Nanobody design against a Rhodobacterales recombinase domain

This site asks a binder to cover exposed hydrophobic side chains, on helices and adjoining loops, while accommodating the charged and polar groups scattered among them. The target is a resolvase/invertase-type recombinase catalytic domain-containing protein from Rhodobacterales, possibly just one domain of it, and the binder is a nanobody (VHH). All structures and binding effects described here are computed predictions, not laboratory measurements.

Target sequence: MIAALYLRSAVSDDDAIAEQRRLCTDYAEARGWRILDVIVDNGVGGIGVARGLTVLRDRIANGDAQAIIATDLARISRDPCHAHAFARFCRQHGADLCIVEHPIGLDTLLDLTDSVADYDKLYAERKNRL

Starting nanobody: QVQLVESGGGLVQAGGSLRLSCAASGFTFRESVFHWYRQAPGKEREWVAAIIVLLDFKHYADSVKGRFTISRDNAKNTVYLQMNSLKPEDTAVYYCNVLVFSGGRRVGSYWGQGTQVTVSA

The two are predicted to dock like this:
């Protein structure tokens, strides 16, 4: 398995990034996975567009990374709609999304994030499903 | 039988704090998604906050960000809403809602009875 790590801190914080790197590295090494890339967004908020996520999407789309590792889902995004969309992107390209603090399967992650996505902005298809 | 019991409401002066509790039973707490809603007299029910229990993943309405904090205690099967810097416009009945999952699939949505929060000017 070839993995890419994604690390993010809302404010510039080298210690927070270093801790995330350690936890994600330990996760990959415990599984014998090779780390191809470590993508860092230091001082980048969890709601806006993160440049590192664009690079990460390219790694996934090109088949360079087979697994994405982050410490928690909020590193990917604190916006549930964006977090769900990222997990769907991984699934669509045959990549896994691994959350170190709360290991779960990608399908379960998708179902849980879907249930929270768009609560501020109700979508007709989700409303009709409930 | 799924049951949700809200508590912790009351009367408080503007700027004050309250902590609401939602005690849950009758389902697998860890695989659930909780929401807080509120409803003021004569208004539609308004979404306030959500938590994905398994992930400790939290989301808030813009009107409460920075003032309210949702959390959970897995040992007590309880979700909390810590409300700080309360304003008169926060006056409402607050409802706990749970989306219940079994085997990774949503099986239902259930509501508590509500707890009154009144914030005086």
């Amino acid at each position: 398995m070839i993995a890419a790590l994604y690390l993010r801190s809302a404010v510039s914080d080298d210690d927070a990034i270093a801790e995330q790197r350690r936890l994600c590295t330990d996760y990959a090494e415990a599984r014998g996975w090779r780390i191809l890339d470590v993508i860092v967004d230091n001082g980048v908020g969890g709601i806006g567009v993160a440049r590192g996520l664009t690079v990460l999407r390219d790694r996934i789309a090109n088949g360079d990374a087979q697994a994405i590792i982050a410490t928690d889902l909020a590193r990917i995004s604190r916006d549930p709609c964006h977090a769900h969309a990222f997990a769907r992107f991984c699934r669509q390209h045959g990549a896994d999304l691994c959350i170190v603090e709360h290991p779960i399967g990608l399908d379960t992650l998708l179902d849980l994030t879907d249930s929270v996505a768009d609560y501020d902005k109700l979508y007709a298809e989700r409303k009709n499903r409930l | 039988q799924v049951q949700l019991v809200e508590s912790g409401g009351g009367l408080v002066q503007a700027g004050g704090s309250l902590r609401l509790s939602c005690a849950a039973s009758g389902f697998t707490f860890r695989e659930s998604v909780f929401h807080w809603y509120r409803q003021a007299p004569g208004k539609e029910r308004e979404w306030v906050a959500a938590i994905i229990v398994l992930l400790d993943f939290k989301h808030y309405a813009d009107s409460v960000k920075g003032r309210f904090t949702i959390s959970r205690d897995n040992a007590k099967n309880t979700v909390y809403l810590q409300m700080n810097s309360l304003k008169p416009e926060d006056t409402a009945v607050y409802y706990c809602n749970v989306l219940v999952f079994s085997g990774g699939r949503r099986v239902g949505s259930y509501w508590g009875q509500g707890t009154q929060v009144t914030v005086s000017a």

Residues are numbered sequentially along each chain, without an antibody numbering scheme. Mutations are always in the binder, and each mutant is made from and compared with the working design, the best one so far.

In the starting model, the binder's CDR2 makes much of the contact. I52 lies on the target's L112, T113 and V116, L54 and L55 meet its H102 and I104, and F57 and H59 reach its P80. The binder's H35, Y37 and W47 gather around target Y119, and F101 in CDR3 rests on target L112.

1. L55->H/G104->V. L55 in CDR2 packs against the target's H102 and I104, while G104 in CDR3 only grazes target D111. The mutant ranks far lower and is dropped. The model cannot place it confidently on the target. Histidine brings polarity to a largely hydrophobic contact, and valine restricts a backbone that glycine leaves flexible, so either could be responsible.

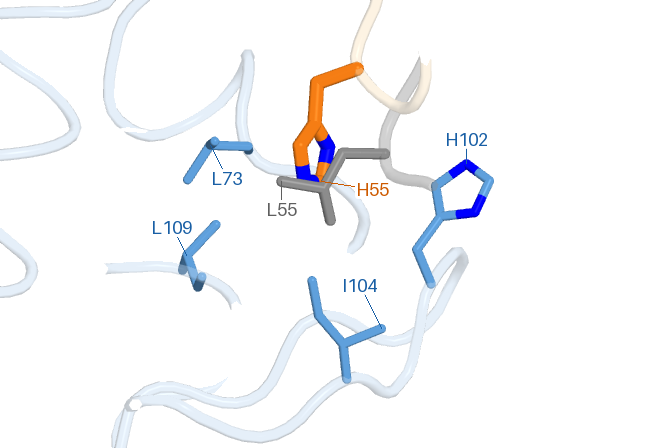
L55->H near target L73, H102, I104 and L109, with the old side chain gray, the new one orange and target residues blue. Each close-up shows one of several predicted models, with close polar atoms joined by dashes; the discussion ignores those that don't recur across predictions.

2. H59->M. The CDR2 histidine rests against target P80. By the model, this mutant is less likely to bind, and H59 stays. No reliable pose emerges. Methionine is chemically a reasonable partner for a proline ring, and the contacts do not explain why it does worse in this setting.

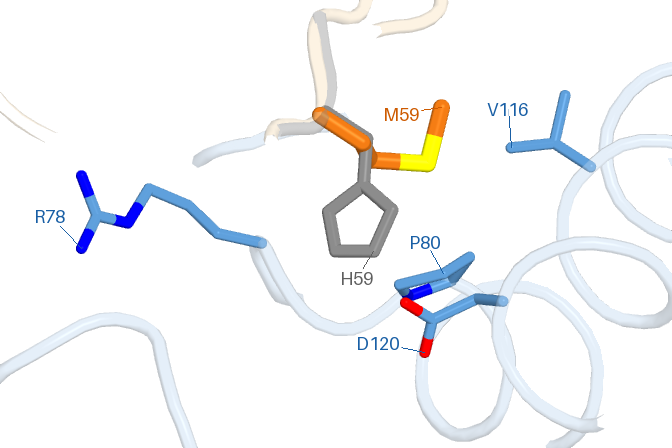
H59->M beside target R78, P80, V116 and D120.

3. A50->M/F57->Q. Both sit in CDR2, where A50 lightly touches target V116 and F57 lies across target L73, R78 and P80. The pair is expected to be a much weaker binder and is not kept. Its position on the target is uncertain. Glutamine gives up a broad aromatic surface, and methionine may crowd the space near V116, but the two effects cannot be separated.

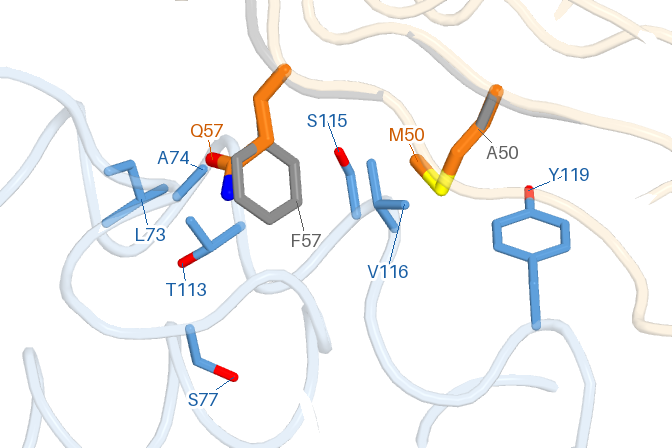
A50->M/F57->Q laid onto the working design's pose, near target L73, A74, S77, V116 and Y119.

4. L55->W/H59->W. These CDR2 positions contact different target loops or their edges, L55 at H102 and I104 and H59 at P80. The double tryptophan ranks far worse, leaving the working design unchanged. No dependable complex is modelled. One or both of the large rings may simply not fit.

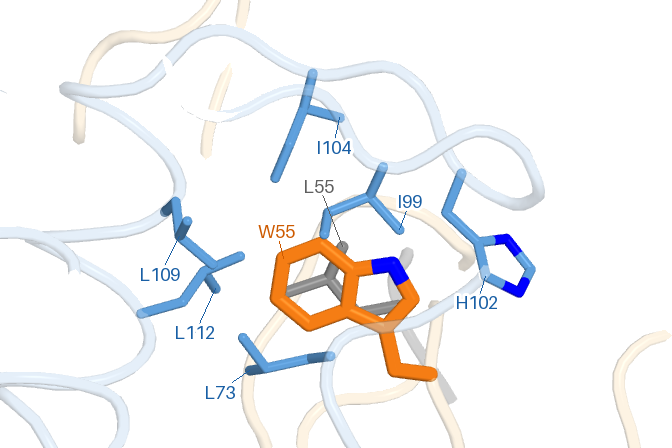
L55->W among target L73, I99, H102, I104, L109 and L112.

5. R105->Y. This CDR3 arginine makes only glancing contact with target D111. The change is predicted to destabilize the complex and is discarded. The model settles on no clear pose. A positive charge near an acidic part of the target may help even without a steady salt bridge, though so slight a contact is thin evidence.

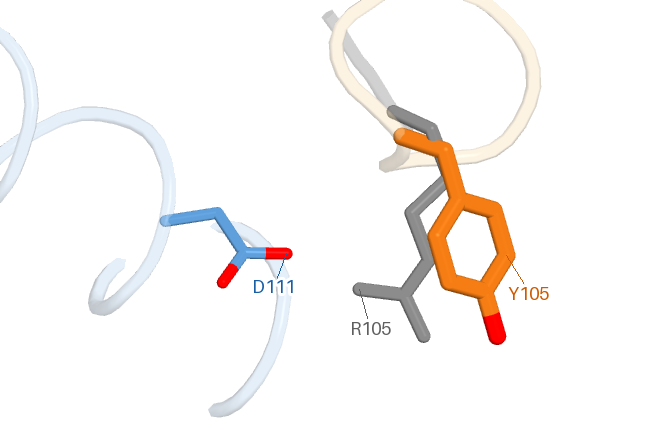
R105->Y near target D111.

6. V33->L. V33 in CDR1 brushes L112, S115 and V116 on a target helix. Leucine ranks much lower, so valine is retained. The mutant has no well-defined placement. Since both side chains are hydrophobic, shape is the likelier issue: leucine reaches farther and may hold the helix away from the binder.

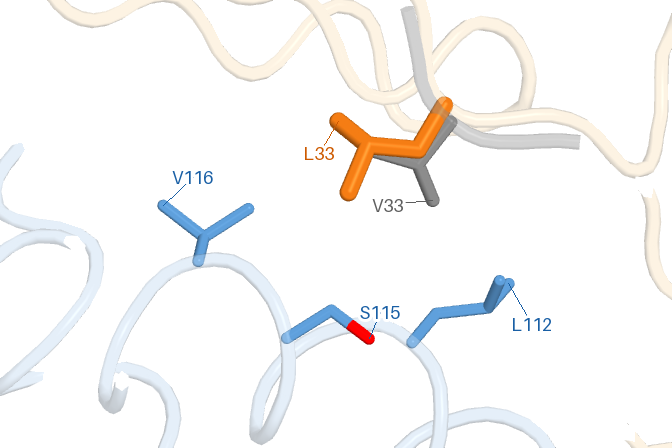
V33->L facing target L112, S115 and V116.

7. L54->D. L54 in CDR2 packs on target I104 and makes a backbone hydrogen bond to target H102. The model finds this mutant far less likely to bind, and it is set aside. It yields no trustworthy pose. Aspartate would put a charge against a hydrophobic side chain, probably shedding water with little to compensate.

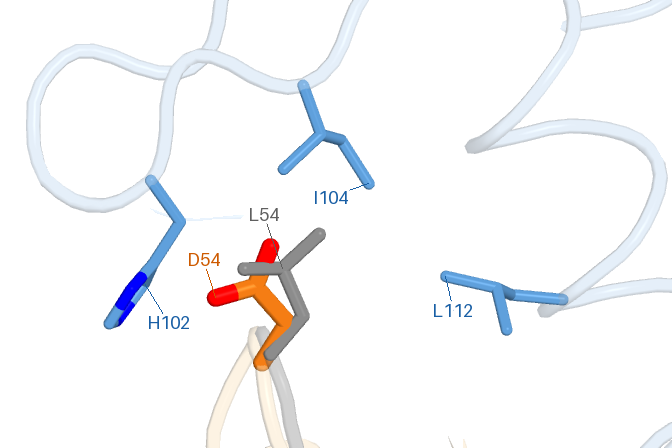
L54->D beside target H102, I104 and L112.

8. L54->A. The same leucine, with its contacts to target H102 and I104, is cut back to a methyl group. This mutant ranks higher and becomes the working design. A54 only skims target H102, I104 and L112, and the backbone hydrogen bond is gone. In CDR1, however, the binder's R30 gains a hydrogen bond to the backbone of target P103, and V33 now packs on target L112. A small, uncharged side chain seems to let the neighboring loop settle closer.

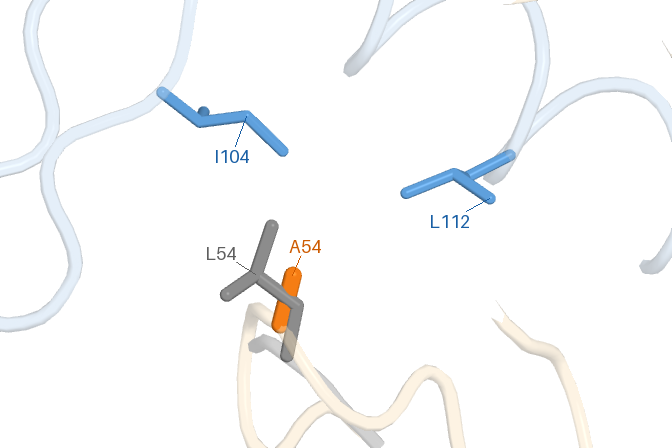
L54->A next to target I104 and L112.

9. R30->N/G104->K. R30 in CDR1 supplies the hydrogen bond to target P103, and G104 in CDR3 barely reaches target T108 and D111. A weaker binder is expected from this pair, which is not carried forward. K104 forms a salt bridge with target D107, but N30 has no steady contact, and the binder's F101 loses its packing on target D111. Asparagine is probably too short to reach P103, and the new ion pair apparently does not make up for the losses.

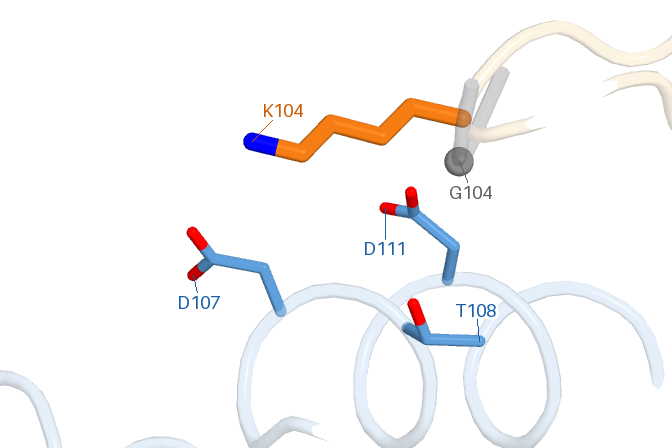
G104->K near target D107, T108 and D111.

10. A54->L/F101->R. A54 in CDR2 lightly touches target H102, I104 and L112, while F101 in CDR3 packs on target D111 and L112. The mutant ranks about the same, and the working design stands. L54 recovers its hydrogen bond to H102 and its packing on I104. R101 keeps the L112 contact and forms a salt bridge with D111. The binder's R106 also pairs with target D111 and D114 and hydrogen bonds to the D111 backbone. Meanwhile, binder R30, V33 and W47 lose their contacts with target P103, L112 and Y119, respectively. This looks like an even trade between charge pairing in CDR3 and fit elsewhere.

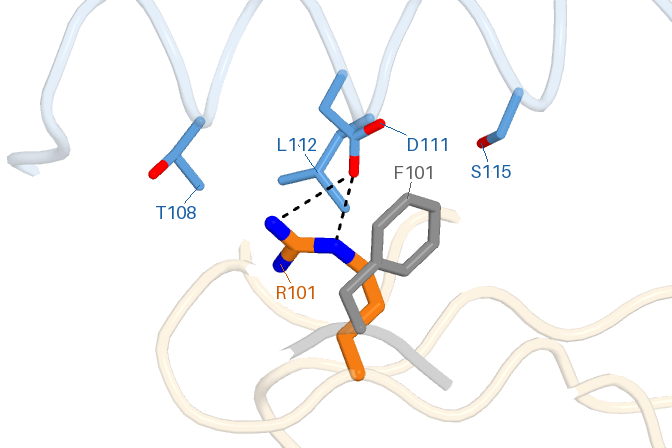
F101->R near target T108, D111, L112 and S115.

11. V33->P/L99->P. V33 in CDR1 now packs on target L112, and L99 in CDR3 grazes target S115. The prolines are predicted to destabilize the complex greatly, and neither is kept. The model offers no convincing arrangement. Proline removes a backbone hydrogen bond donor and restricts the chain, so either mutation could distort the base of its loop.

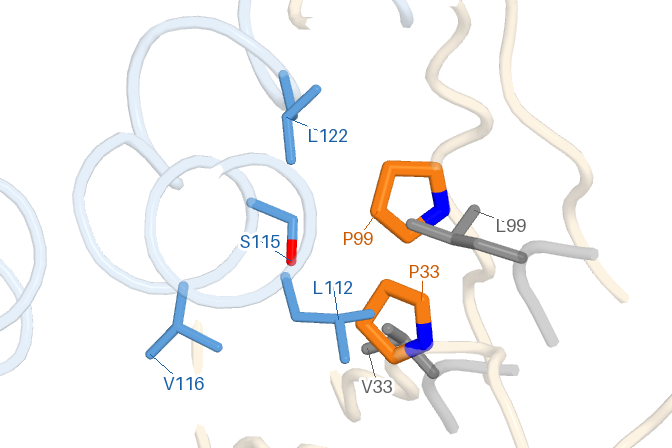
V33->P/L99->P opposite target L112, S115, V116 and L122.

12. L55->V/S109->D. In the working design, L55 in CDR2 packs on target I104 and L109, while the binder's S109 in CDR3 has no steady target contact. The mutant is more likely to bind, by the model, and both mutations are carried forward. V55 keeps those contacts and adds target H102, whereas binder D109 stays off the interface. A shorter hydrophobic side chain may nest better here, although an indirect effect of the aspartate cannot be excluded.

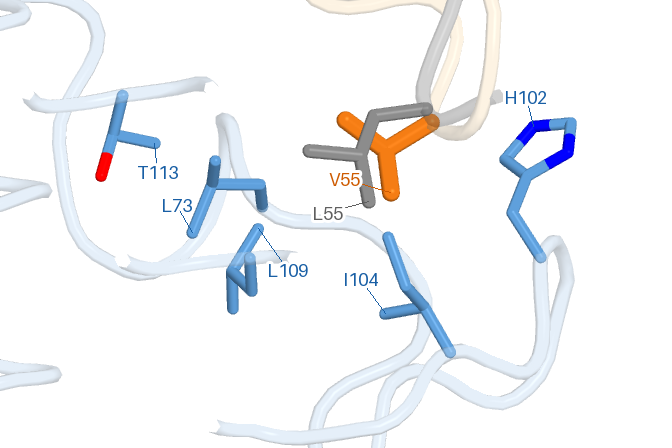
L55->V among target L73, H102, I104, L109 and T113.

13. H59->M/N97->Y. H59 in CDR2 still rests on target P80, and N97 at the base of CDR3 makes no lasting contact with the target. The combination ranks better and takes over as the working design. M59 spans target P80 and V116, while Y97 makes no steady contact. The binder's F57 gains target S77, and its Y37 loses target Y119. A flexible nonpolar chain plausibly suits the gap between P80 and V116. However, H59->M alone ranks worse in mutant 2, so the gain may depend on Y97 or on the mutations adopted since.

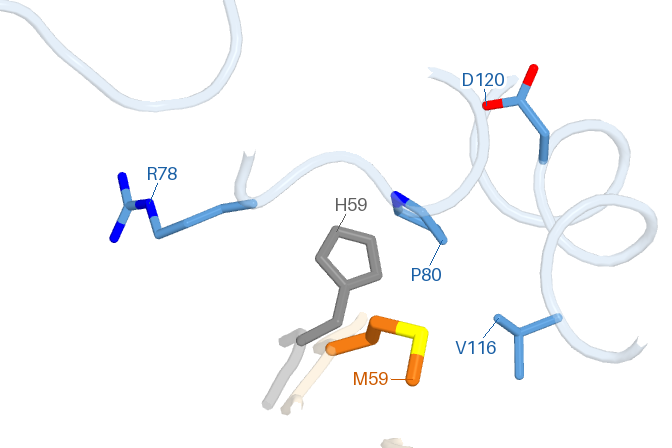
H59->M between target P80 and V116, with R78 and D120 nearby.

14. S32->W/F57->M. S32 in CDR1 just touches target L112, while F57 in CDR2 covers target L73, A74, S77, R78, P80 and A83. The pair ranks far lower and is rejected. No reliable pose is found. Methionine may be a poor substitute for the flat ring, and tryptophan may crowd L112. As in mutant 3, F57 is not changed on its own, so its share is unknown.

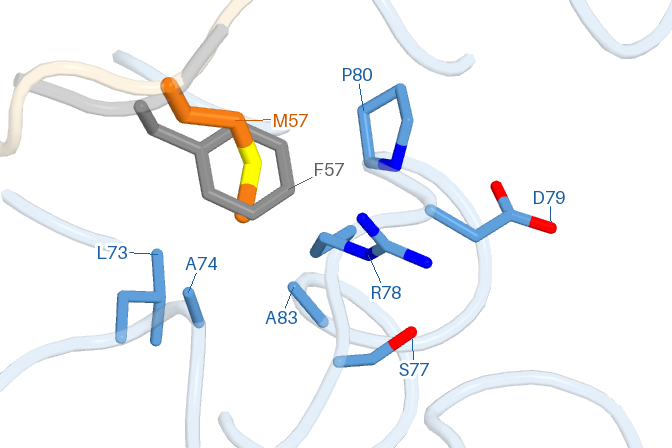
F57->M against target L73, A74, S77, R78, P80 and A83.

15. A54->W. The CDR2 alanine sits in light contact with target H102, I104 and L112. Tryptophan is expected to make a far weaker binder, and alanine remains. The model cannot position this mutant with confidence. A site that accepts leucine but prefers alanine probably has no room for an indole ring.

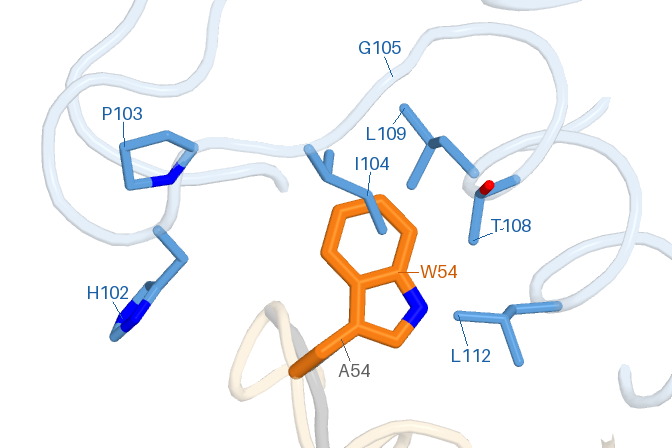
A54->W laid onto the working design's pose, near target H102, P103, I104, L109 and L112.

16. I52->Y. I52 in CDR2 packs along a target helix, on L112, T113 and V116. The mutant is much less likely to bind, by the model, so isoleucine is kept. Its pose is unresolved. Tyrosine is longer and more rigid, and it may push the helix away or bury its hydroxyl without a partner.

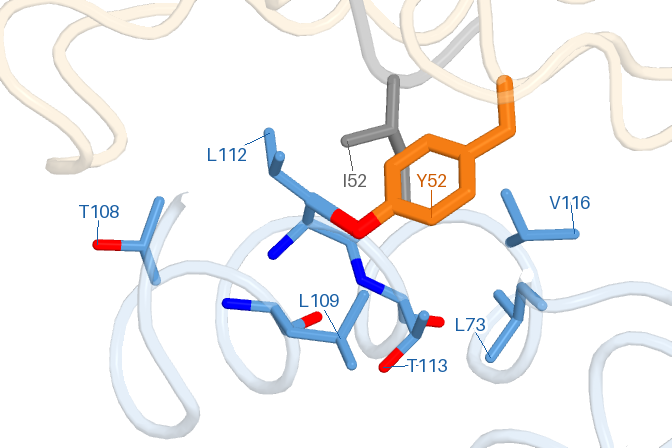
I52->Y facing target L73, L109, L112, T113 and V116.

17. R30->W/A54->N. R30 in CDR1 hydrogen bonds to the backbone of target P103, and A54 in CDR2 skims target H102, I104 and L112. This pair ranks far worse and is not adopted. The model gives no firm placement. Tryptophan is unlikely to reproduce the arginine's hydrogen bond, and asparagine puts a polar group beside hydrophobic residues. Either may account for the drop.

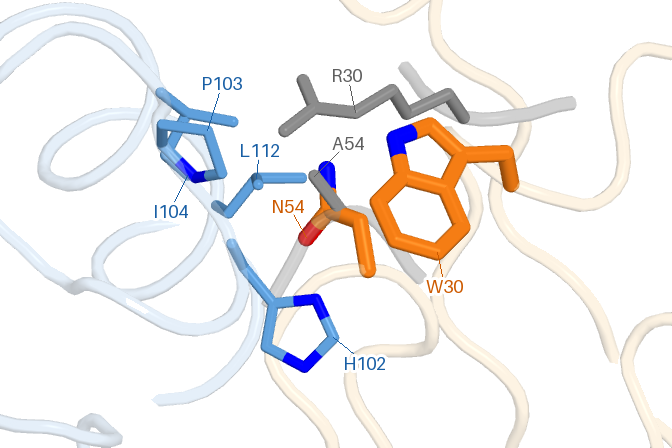
R30->W/A54->N near target H102, P103, I104 and L112.

The best design overall is mutant 13, which carries L54->A/L55->V/H59->M/N97->Y/S109->D. It ranks far better than the starting nanobody, and its interface is predicted with confidence.

Final sequence: QVQLVESGGGLVQAGGSLRLSCAASGFTFRESVFHWYRQAPGKEREWVAAIIVAVDFKMYADSVKGRFTISRDNAKNTVYLQMNSLKPEDTAVYYCYVLVFSGGRRVGDYWGQGTQVTVSA

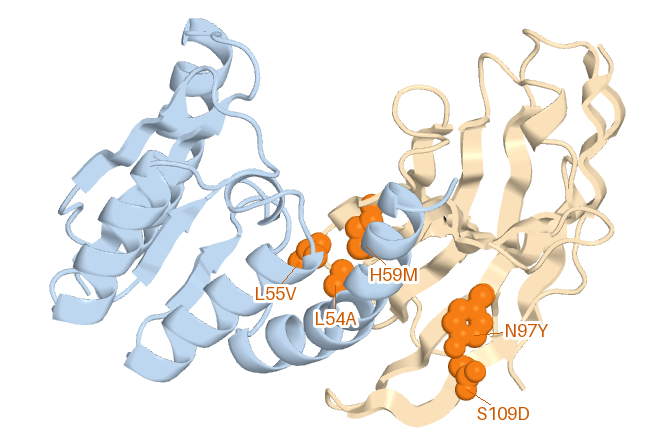
The final complex, with the target pale blue, the binder pale orange and the side chains that differ from the start as orange spheres.

Against this target, the predictions favor a closely fitted, mostly hydrophobic interface led by CDR2. The binder's I52 supplies a branched aliphatic side chain for target L112, T113 and V116, and V55 a compact one for H102, I104 and L109. F57 lays an aromatic ring over the target patch from L73 to A83, and M59 bridges P80 and V116, though methionine is favored only alongside other mutations. Around this core, binder W47 packs on target Y119, F101 lies on D111 and L112, and R30 offers a long hydrogen bond donor to the P103 backbone. Binder position 54 does best small and nonpolar, and valine is preferred at 33.

The predictions argue against larger side chains at binder positions 33, 52 and 54, a negative charge at 54, and replacing R105 with tyrosine. Paired mutations also caution against losing R30 or F57, placing histidine or tryptophan at 55, and putting proline at the loop bases. Salt bridges to the target's D107, D111 and D114 are within reach of CDR3, but they bring no predicted gain in mutants that also give up existing contacts.